The binder covers a surface made of short stretches of helix and an adjoining loop, where charged and aliphatic side chains lie near a pair of aromatic rings. This surface belongs to a contact-dependent growth inhibition system immunity protein from Nocardia, and the sequence used may be one domain of it. The binder is a nanobody that meets the target with its CDR loops and part of its framework. All structures and effects described here come from a structure prediction model, and no binding has been measured.

Target sequence: MTLEDLDGRWPDPGPDATRLVRTVHRLRRKPLASLGTEDLRVLMAQQVGIQFVLPTVIDKLRSTPLASGDFYPGDLLIATLRAMGPNFSAEQRSELRSIVEWVRSHDYDNAPSELWPLVATL

Starting nanobody: QVQLQESGGGLVQAGGSLRLSCTTSGFTSSIKYVSWFRQAPGEEREFVGRINTDDGSTRYADSVKGRFTISRDNAKNTFYLQMNSLKTEDTAVYYCAAKLDGEDEGYWGQGTQVTVSS

Modelled complex:
């Protein structure tokens, strides 16, 4: 089951498509169960398929709050918090809040500095 | 074309030091930050450290804190990883990766091998 199956097919990217556009199209055809941390970070940052991948993202953040894509520990958490909007359920927002509080209490020194200003706006 | 190239790897005795370089070229927007990662065979890639170009702030993985230092030469578009008090567990291929303004994917170097012998 892929995002393409769930959210419909997009027109194929043209020969002039950027690397990021090609990546997003490729990720939409990847099985949800096989999406890695960097894959999820890109989808969250680009706000693609959020409603379908967010349960998987939260499961990963629950087990590894500072999971690292290609940039730094916590880059998935940062991308997820930045993508937070009306489509997040109250339960999902509460789970993310709990994850952030765990980081504050247990792993503060390893958290990305971008996290704390972002949390203040939640 | 955006290019990153690592250099400075090699064989070193435990307790020794190496300085790796990451030379960047071909970009049209500013670099937001550079991260260093390492990967030993059969293992997952591990974050080593990051430098933010906006304020020069750095962060390090616990396994390297106090031993490794990231710096930038503003004049040369070059970032350095100074590795001191090396241990055999530091043996890995080291990669630099850059995040550019306005892009959500990074650019990676080819890696440079560091081997620490006892």
């Amino acid at each position: 089951m892929t995002l393409e199956d769930l959210d419909g097919r997009w027109p194929d990217p043209g020969p002039d498509a950027t690397r990021l556009v090609r990546t997003v199209h490729r990720l939409r055809r990847k099985p949800l169960a096989s999406l890695g941390t960097e894959d999820l970070r890109v989808l969250m940052a680009q706000q693609v398929g959020i409603q379908f991948v967010l349960p998987t993202v939260i499961d990963k953040l629950r087990s590894t709050p500072l999971a690292s894509g290609d940039f730094y520990p916590g880059d998935l958490l940062i991308a997820t918090l930045r993508a937070m909007g009306p489509n997040f359920s109250a339960e999902q927002r509460s789970e993310l809040r709990s994850i952030v509080e765990w980081v504050r209490s247990h792993d503060y020194d390893n958290a990305p500095s971008e996290l704390w200003p972002l949390v203040a706006t939640l | 074309q955006v290019q990153l190239q690592e250099s400075g790897g090699g064989l070193v005795q435990a307790g020794g030091s190496l300085r790796l370089s990451c030379t960047t070229s071909g970009f049209t927007s500013s670099i937001k930050y550079v991260s260093w990662f390492r990967q030993a065979p059969g293992e997952e890639r591990e974050f080593v450290g990051r430098i933010n170009t906006d304020d020069g702030s750095t962060r390090y993985a616990d396994s390297v804190k106090g031993r490794f230092t990231i710096s930038r030469d503003n004049a040369k578009n070059t970032f350095y990883l100074q590795m001191n008090s090396l241990k055999t567990e530091d043996t890995a291929v080291y990669y630099c990766a850059a995040k550019l303004d306005g892009e959500d994917e990074g650019y990676w170097g080819q890696g440079t091998q560091v081997t620490v012998s006892s």

Residues are numbered sequentially along each chain, without an antibody numbering scheme. At the start, the nanobody's CDR3 lies against helical target residues R19, L20, T23, R41 and Q46. The target loop from D70 to P73 meets framework and CDR side chains, while CDR2 and a nearby framework residue reach target N110, A111 and E114.

## Trial 1: Y107S

Binder Y107, in CDR3, rests against target R19 and is replaced by serine. Predicted affinity is far lower than for the starting design, which is kept. The variant has no reliable placement on the target, so its contacts cannot be read. An aromatic ring offers an arginine a broad face to lie against, and serine is probably too small to stand in for it.

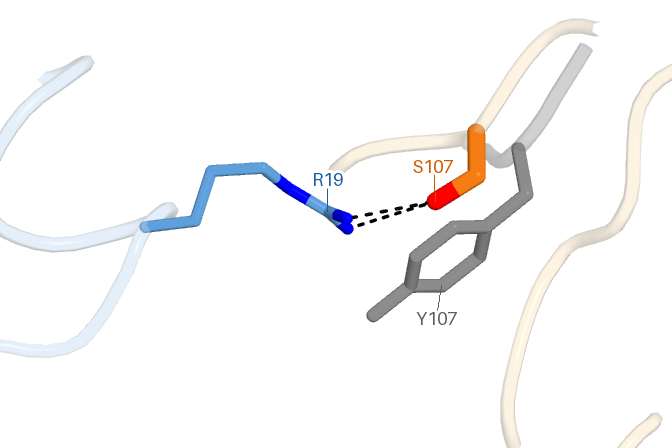
Close-up of Y107S, with the old side chain in gray, the new one in orange and target R19 in blue. The close-ups each come from a single predicted structure, whose polar contacts are dashed; the text follows the consensus of the predictions, so the two can differ.

## Trial 2: Y33I

In CDR1, binder Y33 touches the rings of target F71 and Y72. With isoleucine in its place, the modelled interaction gets stronger, and Y33I is carried forward in the best design so far. I33 keeps the contact with Y72 and gives up the one with F71. A compact hydrophobic side chain may fit more easily beside the target's aromatic pair, although the contacts alone do not explain the gain.

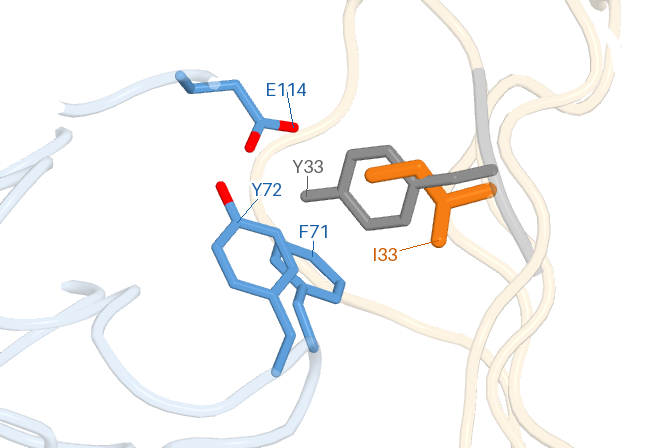
Y33I with target F71, Y72 and E114.

## Trial 3: E105Y

Tyrosine replaces binder E105, a CDR3 residue that lies against target R19, L20 and T23. The glutamate forms a salt bridge with R19 and hydrogen bonds with T23 and the L20 backbone, while its own backbone bonds to R19. The replacement is strongly disfavored by the calculation, and E105 stays. No dependable binding geometry emerges. The likely reason is that a carboxylate can pair with the arginine and accept neighboring hydrogen bonds at once, which a bulky, neutral phenol cannot do.

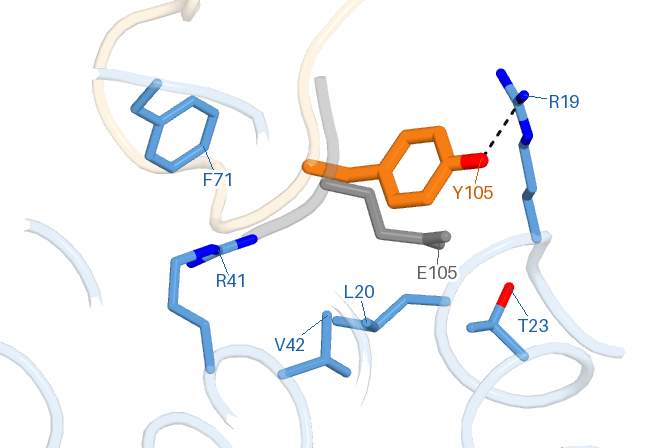
E105Y among target R19, L20, T23, R41, V42 and F71.

## Trial 4: D104I

Binder D104, in CDR3, is changed to isoleucine. The aspartate touches target A45, hydrogen bonds to target Q46 and bonds through its backbone to target R41. D104I is predicted to boost binding, and it joins Y33I in the best design so far.

I104 retains the backbone bond to R41 and loses the bond to Q46, nestling against target L20, V42 and A45. These aliphatic residues form a hydrophobic patch, which plausibly suits a branched hydrocarbon better than a charge that must shed water to sit there. Next door, binder E103 gains a salt bridge with target R19, which may also contribute.

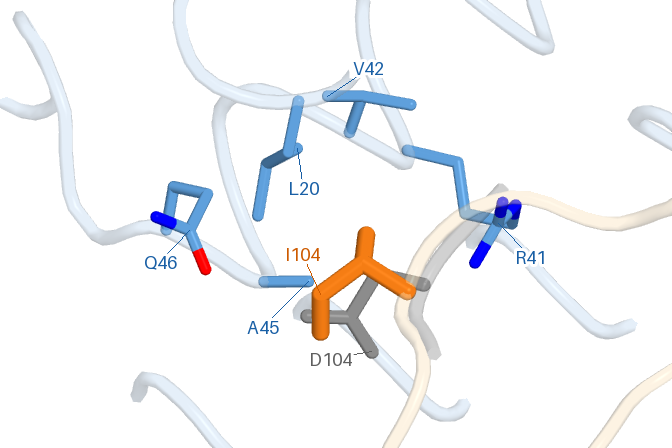
D104I with target L20, R41, V42, A45 and Q46.

## Trial 5: Y107T

Threonine takes the place of binder Y107, whose ring lies along target R19. The modelled interaction gets much weaker than in the best design so far, and the tyrosine is retained. The model cannot place this variant with confidence. Threonine has a methyl group that serine lacks, but it presumably still offers too little surface to cover the arginine.

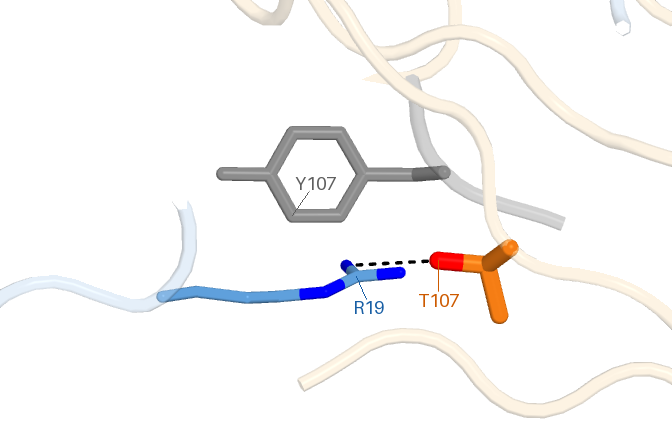
Y107T beside target R19.

## Trial 6: E105W

This trial puts tryptophan at binder position 105, where glutamate pairs with target R19 and hydrogen bonds to target T23 and the L20 backbone. Predicted affinity is much lower, so the replacement is dropped. The complex is too uncertain to show new contacts. Like tyrosine, tryptophan removes the negative charge and adds a large ring, and either change could disrupt this polar site.

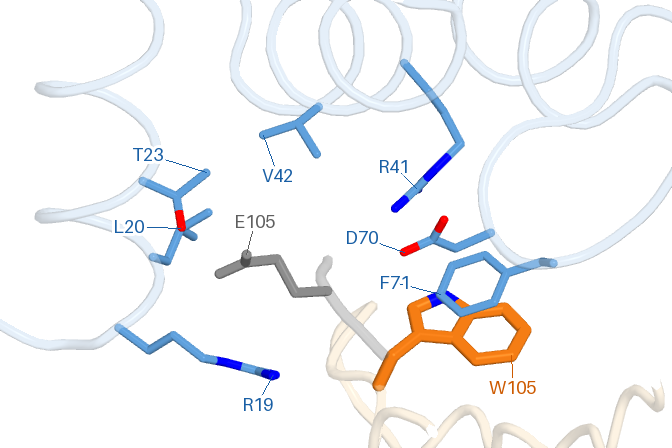
E105W laid onto the earlier design's pose, with target R19, L20, T23, R41, V42, D70 and F71.

## Trial 7: K99W

Binder K99, early in CDR3, leans on target F71 and is replaced by tryptophan. The calculation strongly disfavors the change, leaving K99 in place. No trustworthy arrangement of the two chains results. Although an indole can stack with phenylalanine, the space here may call for a slender, flexible chain such as lysine's. Loss of the positive charge is another possible cause.

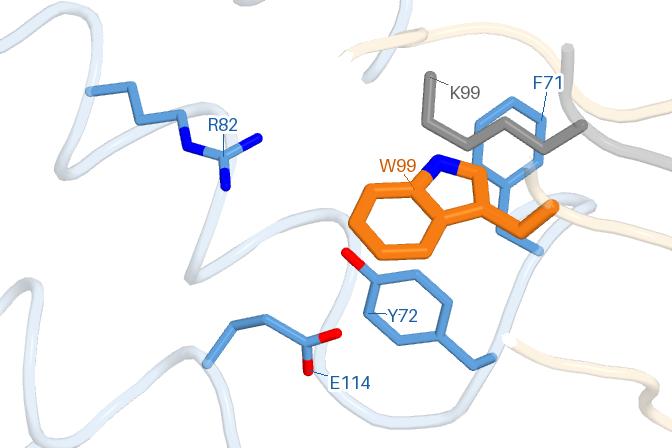
K99W with target F71, Y72, R82 and E114.

## Trial 8: Y107D

Aspartate is substituted for binder Y107, the ring in contact with target R19. This is predicted to diminish binding sharply, and the best design so far is unchanged. Aspartate could in principle pair with the arginine, but the model finds no convincing complex. The result suggests that an opposite charge on a short side chain cannot make up for the packing surface of the ring.

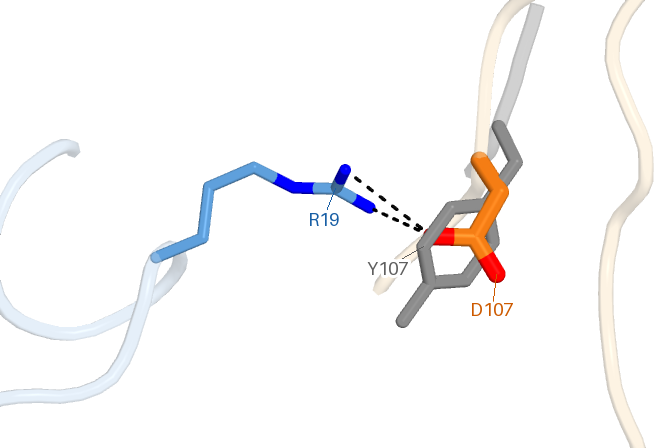
Y107D next to target R19.

## Trial 9: G106Y

Binder G106, whose backbone hydrogen bonds to target R19, becomes tyrosine. The modelled interaction gets far weaker, and glycine is kept. The variant's position on the target is uncertain. Glycine takes up little room and allows backbone angles that other residues resist, so a ring here may crowd the interface or reshape the part of CDR3 that holds R19.

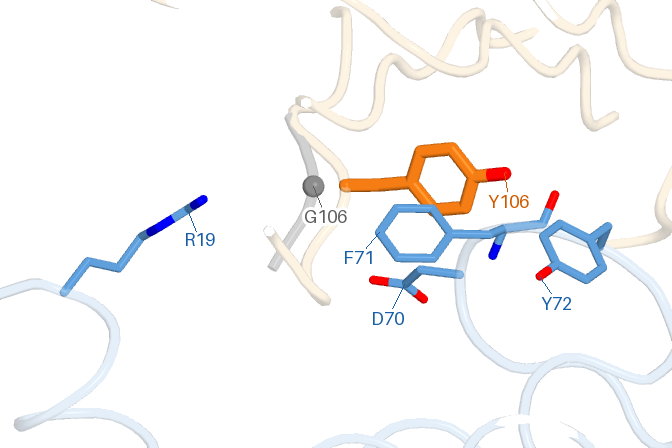
G106Y superimposed on the earlier design's pose, with target R19, D70, F71 and Y72.

## Trial 10: S35L

Leucine replaces binder S35, a CDR1 residue that hydrogen bonds to the backbone of target F71. The variant has a much lower predicted affinity and is set aside. It yields no reliable picture of the interface. Leucine has no hydroxyl with which to make the bond, and its extra bulk probably hinders the close approach of the target loop.

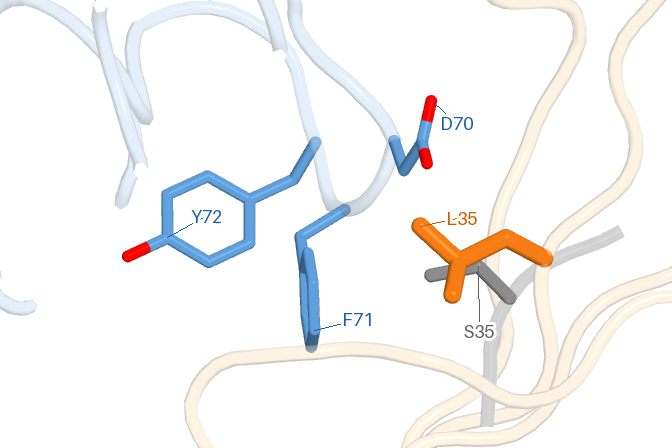
S35L with target D70, F71 and Y72.

## Trial 11: I104G

Binder I104 sits against target L20, V42 and A45, with its backbone bonded to target R41. Replacing it with glycine is heavily disfavored by the calculation, so isoleucine remains. The binder no longer settles into a well-defined position. Glycine could still make the backbone bond, which points to lost hydrophobic packing, or a more flexible CDR3, as the likely cost.

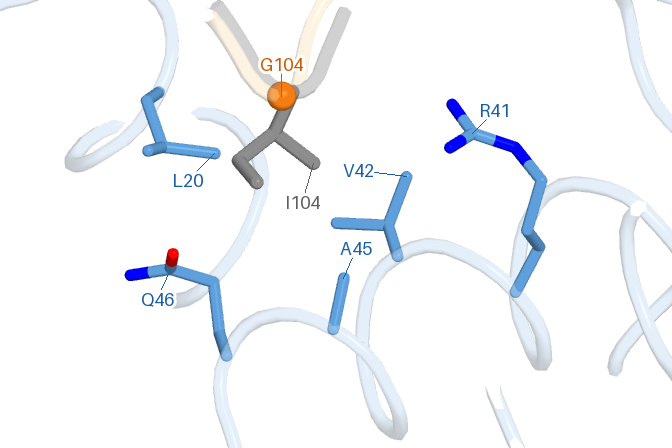
I104G laid onto the earlier design's pose, with target L20, R41, V42, A45 and Q46.

## Trial 12: E103D

Binder E103, which forms a salt bridge with target R19, is changed to aspartate. Predicted affinity is lower, and the best design so far keeps glutamate. D103 makes no consistent contact with the target. The charge is the same but the side chain is shorter by a methylene group, so the carboxylate probably falls short of the arginine.

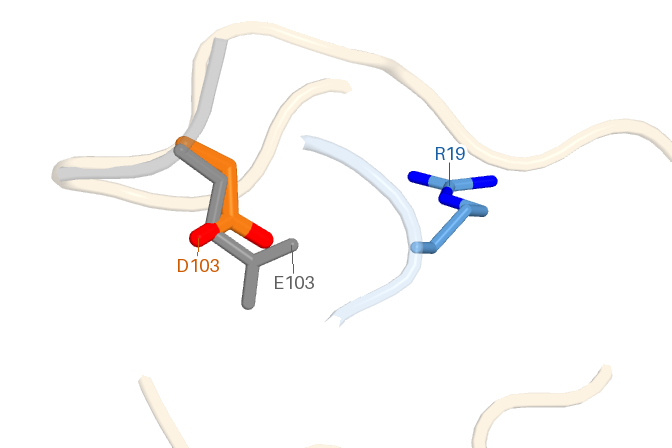
E103D near target R19.

## Trial 13: A97F

At the base of CDR3, binder A97 only grazes target D70. Phenylalanine here is predicted to diminish binding greatly and is not adopted. The model gives no credible docking from which to read contacts. The alanine's faint contact does not account for so large a loss, but a ring might crowd the target loop at D70 and F71 or disturb the nanobody's own packing.

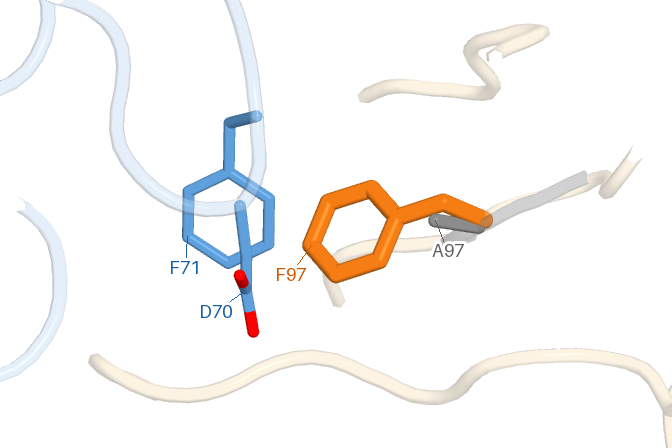
A97F overlaid on the earlier design's pose, with target D70 and F71.

## Trial 14: G106V

Valine is placed at binder position 106, where the glycine backbone bonds to target R19. The calculation disfavors this by a wide margin, and G106 stays. As with tyrosine, the bound arrangement is unresolved. That a much smaller side chain also fares badly suggests a need for glycine itself, whether for its size or its backbone freedom.

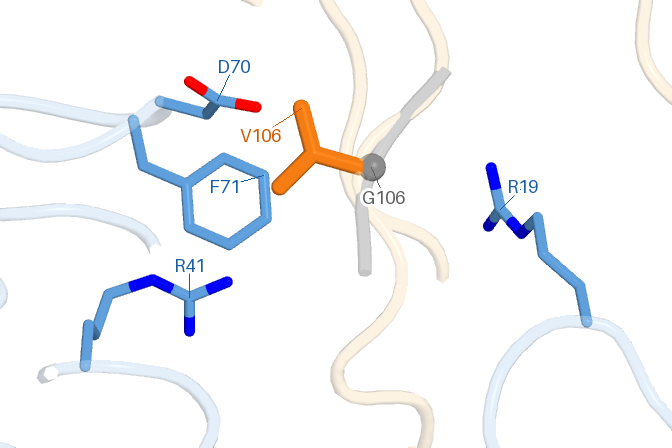
G106V laid onto the earlier design's pose, with target R19, R41, D70 and F71.

## Trial 15: I104Y

Tyrosine replaces binder I104 on the patch formed by target L20, V42 and A45. The modelled interaction gets much weaker, and isoleucine is retained. Y104 keeps the backbone bond to target R41 and still touches L20, but it loses contact with V42 and A45. The long, flat ring apparently cannot follow the contour of this patch as a compact, branched side chain does.

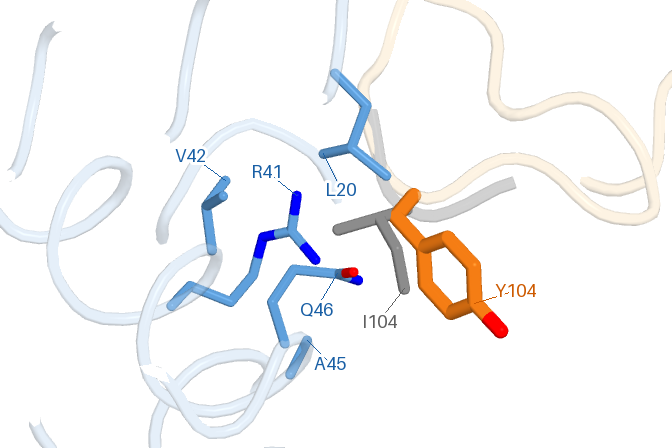
I104Y with target L20, R41, V42, A45 and Q46.

## Trial 16: Y107L

Binder Y107, lying against target R19, is exchanged for leucine. Predicted affinity is lower than for the best design so far, which keeps its tyrosine. L107 makes only a glancing contact with R19, and the arginine also loses its salt bridge with binder E103 and its hydrogen bond with the binder E105 backbone. The ring may therefore hold R19 where other CDR3 residues can reach it. The penalty is milder than with the small polar replacements, perhaps because leucine retains some nonpolar bulk.

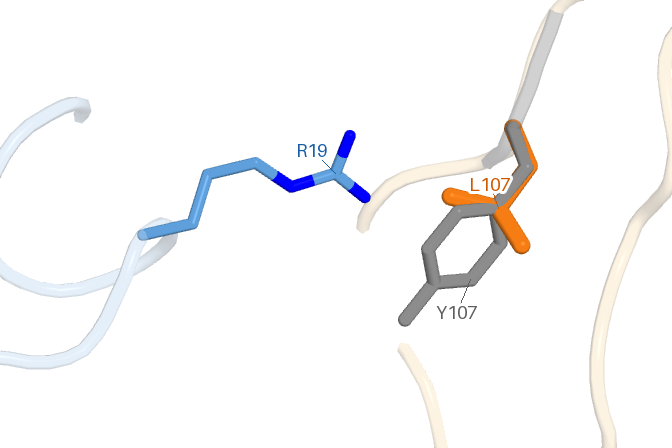
Y107L alongside target R19.

## Trial 17: I104S

Serine is substituted for binder I104, which contacts target L20, V42 and A45. The change is predicted to diminish binding substantially and is not carried forward. S104 keeps the L20 contact and the backbone bond to target R41, and it touches and hydrogen bonds to target Q46, but it no longer reaches V42 or A45.

Nearby, binder E103 loses its salt bridge with target R19, and binder E105 loses both its backbone bond to R19 and its bond to the L20 backbone. Hydrophobic packing at position 104 seems to steady this whole stretch of CDR3 in a way that a bond to Q46 does not.

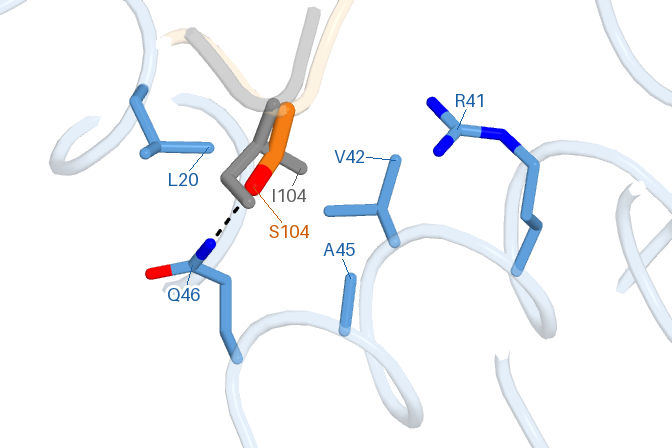
I104S among target L20, R41, V42, A45 and Q46.

## Trial 18: Y107N

Asparagine takes over from binder Y107 beside target R19. The modelled interaction gets far weaker, so the tyrosine stays. No placement of the variant is reliable enough to interpret. The amide is planar but small and polar, and the outcome agrees with those for serine, threonine and aspartate in suggesting that R19 needs a broad surface to rest on.

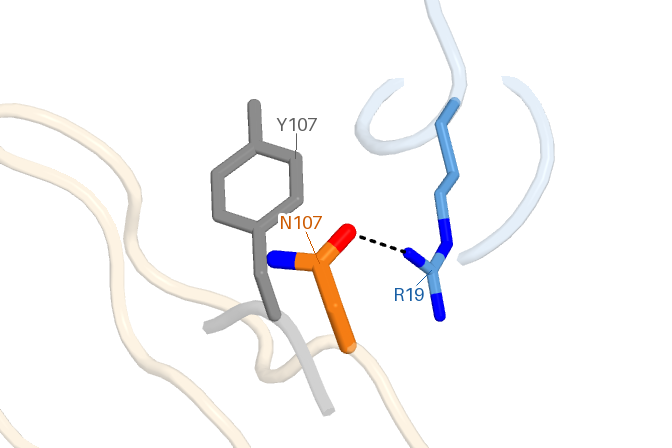
Y107N with target R19.

## Trial 19: E105Y

E105Y is now made in a binder that carries I104. The glutamate being replaced still pairs with target R19 and hydrogen bonds to target T23 and the L20 backbone. Predicted affinity is far lower, and E105 is kept. The model again leaves the complex poorly defined. Hydrophobic packing at the neighboring position appears unable to compensate for exchanging the carboxylate for a ring.

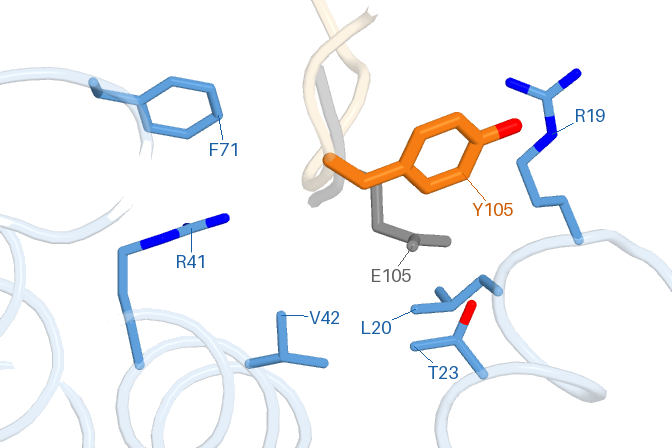
E105Y with target R19, L20, T23, R41, V42 and F71.

## The resulting design

The best design overall is Y33I/D104I. Its predicted affinity is far higher than that of the starting nanobody, and its interface is modelled with confidence.

Final nanobody: QVQLQESGGGLVQAGGSLRLSCTTSGFTSSIKIVSWFRQAPGEEREFVGRINTDDGSTRYADSVKGRFTISRDNAKNTFYLQMNSLKTEDTAVYYCAAKLDGEIEGYWGQGTQVTVSS

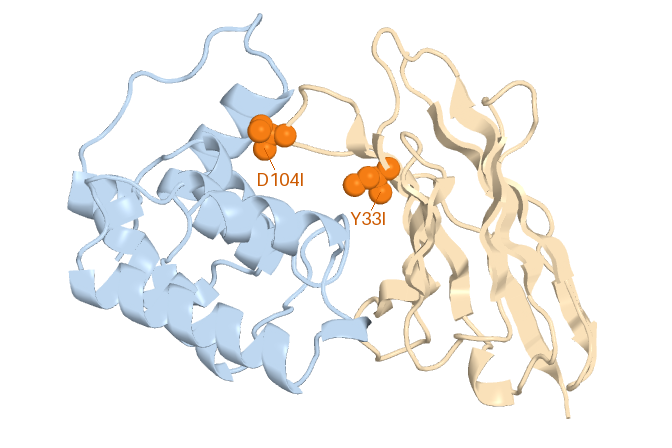
The whole final complex, with the target in pale blue, the binder in pale orange and the Y33I/D104I side chains as orange spheres.

## What this target wants from a binder

The predictions favor a CDR3 that surrounds target R19. Binder E105 supplies a carboxylate that also bonds to target T23 and the L20 backbone, and binder E103 adds a salt bridge that the shorter aspartate does not make. Binder G106 contributes a backbone hydrogen bond, and Y107 an aromatic face. Beside this group, target L20, V42 and A45 are best matched, among the residues tried, by a branched aliphatic isoleucine at binder position 104.

At the target's aromatic loop, the calculation prefers isoleucine to tyrosine at binder position 33, against target Y72, and it favors keeping the small hydroxyl of S35 and the flexible chain of K99 at target F71. Binder F37, F47 and W108 also cover this loop, while binder R50 pairs with target E114, and binder R59 and D62 hydrogen bond to target residues D109 to A111. These supporting positions are not varied, so their importance is untested.

The predictions argue against large rings at binder positions 97, 99, 104, 105 and 106, against leucine at 35 or valine at 106, and against glycine or a small polar residue at 104. They also disfavor every nonaromatic residue tried at 107, including one whose charge complements the target's arginine.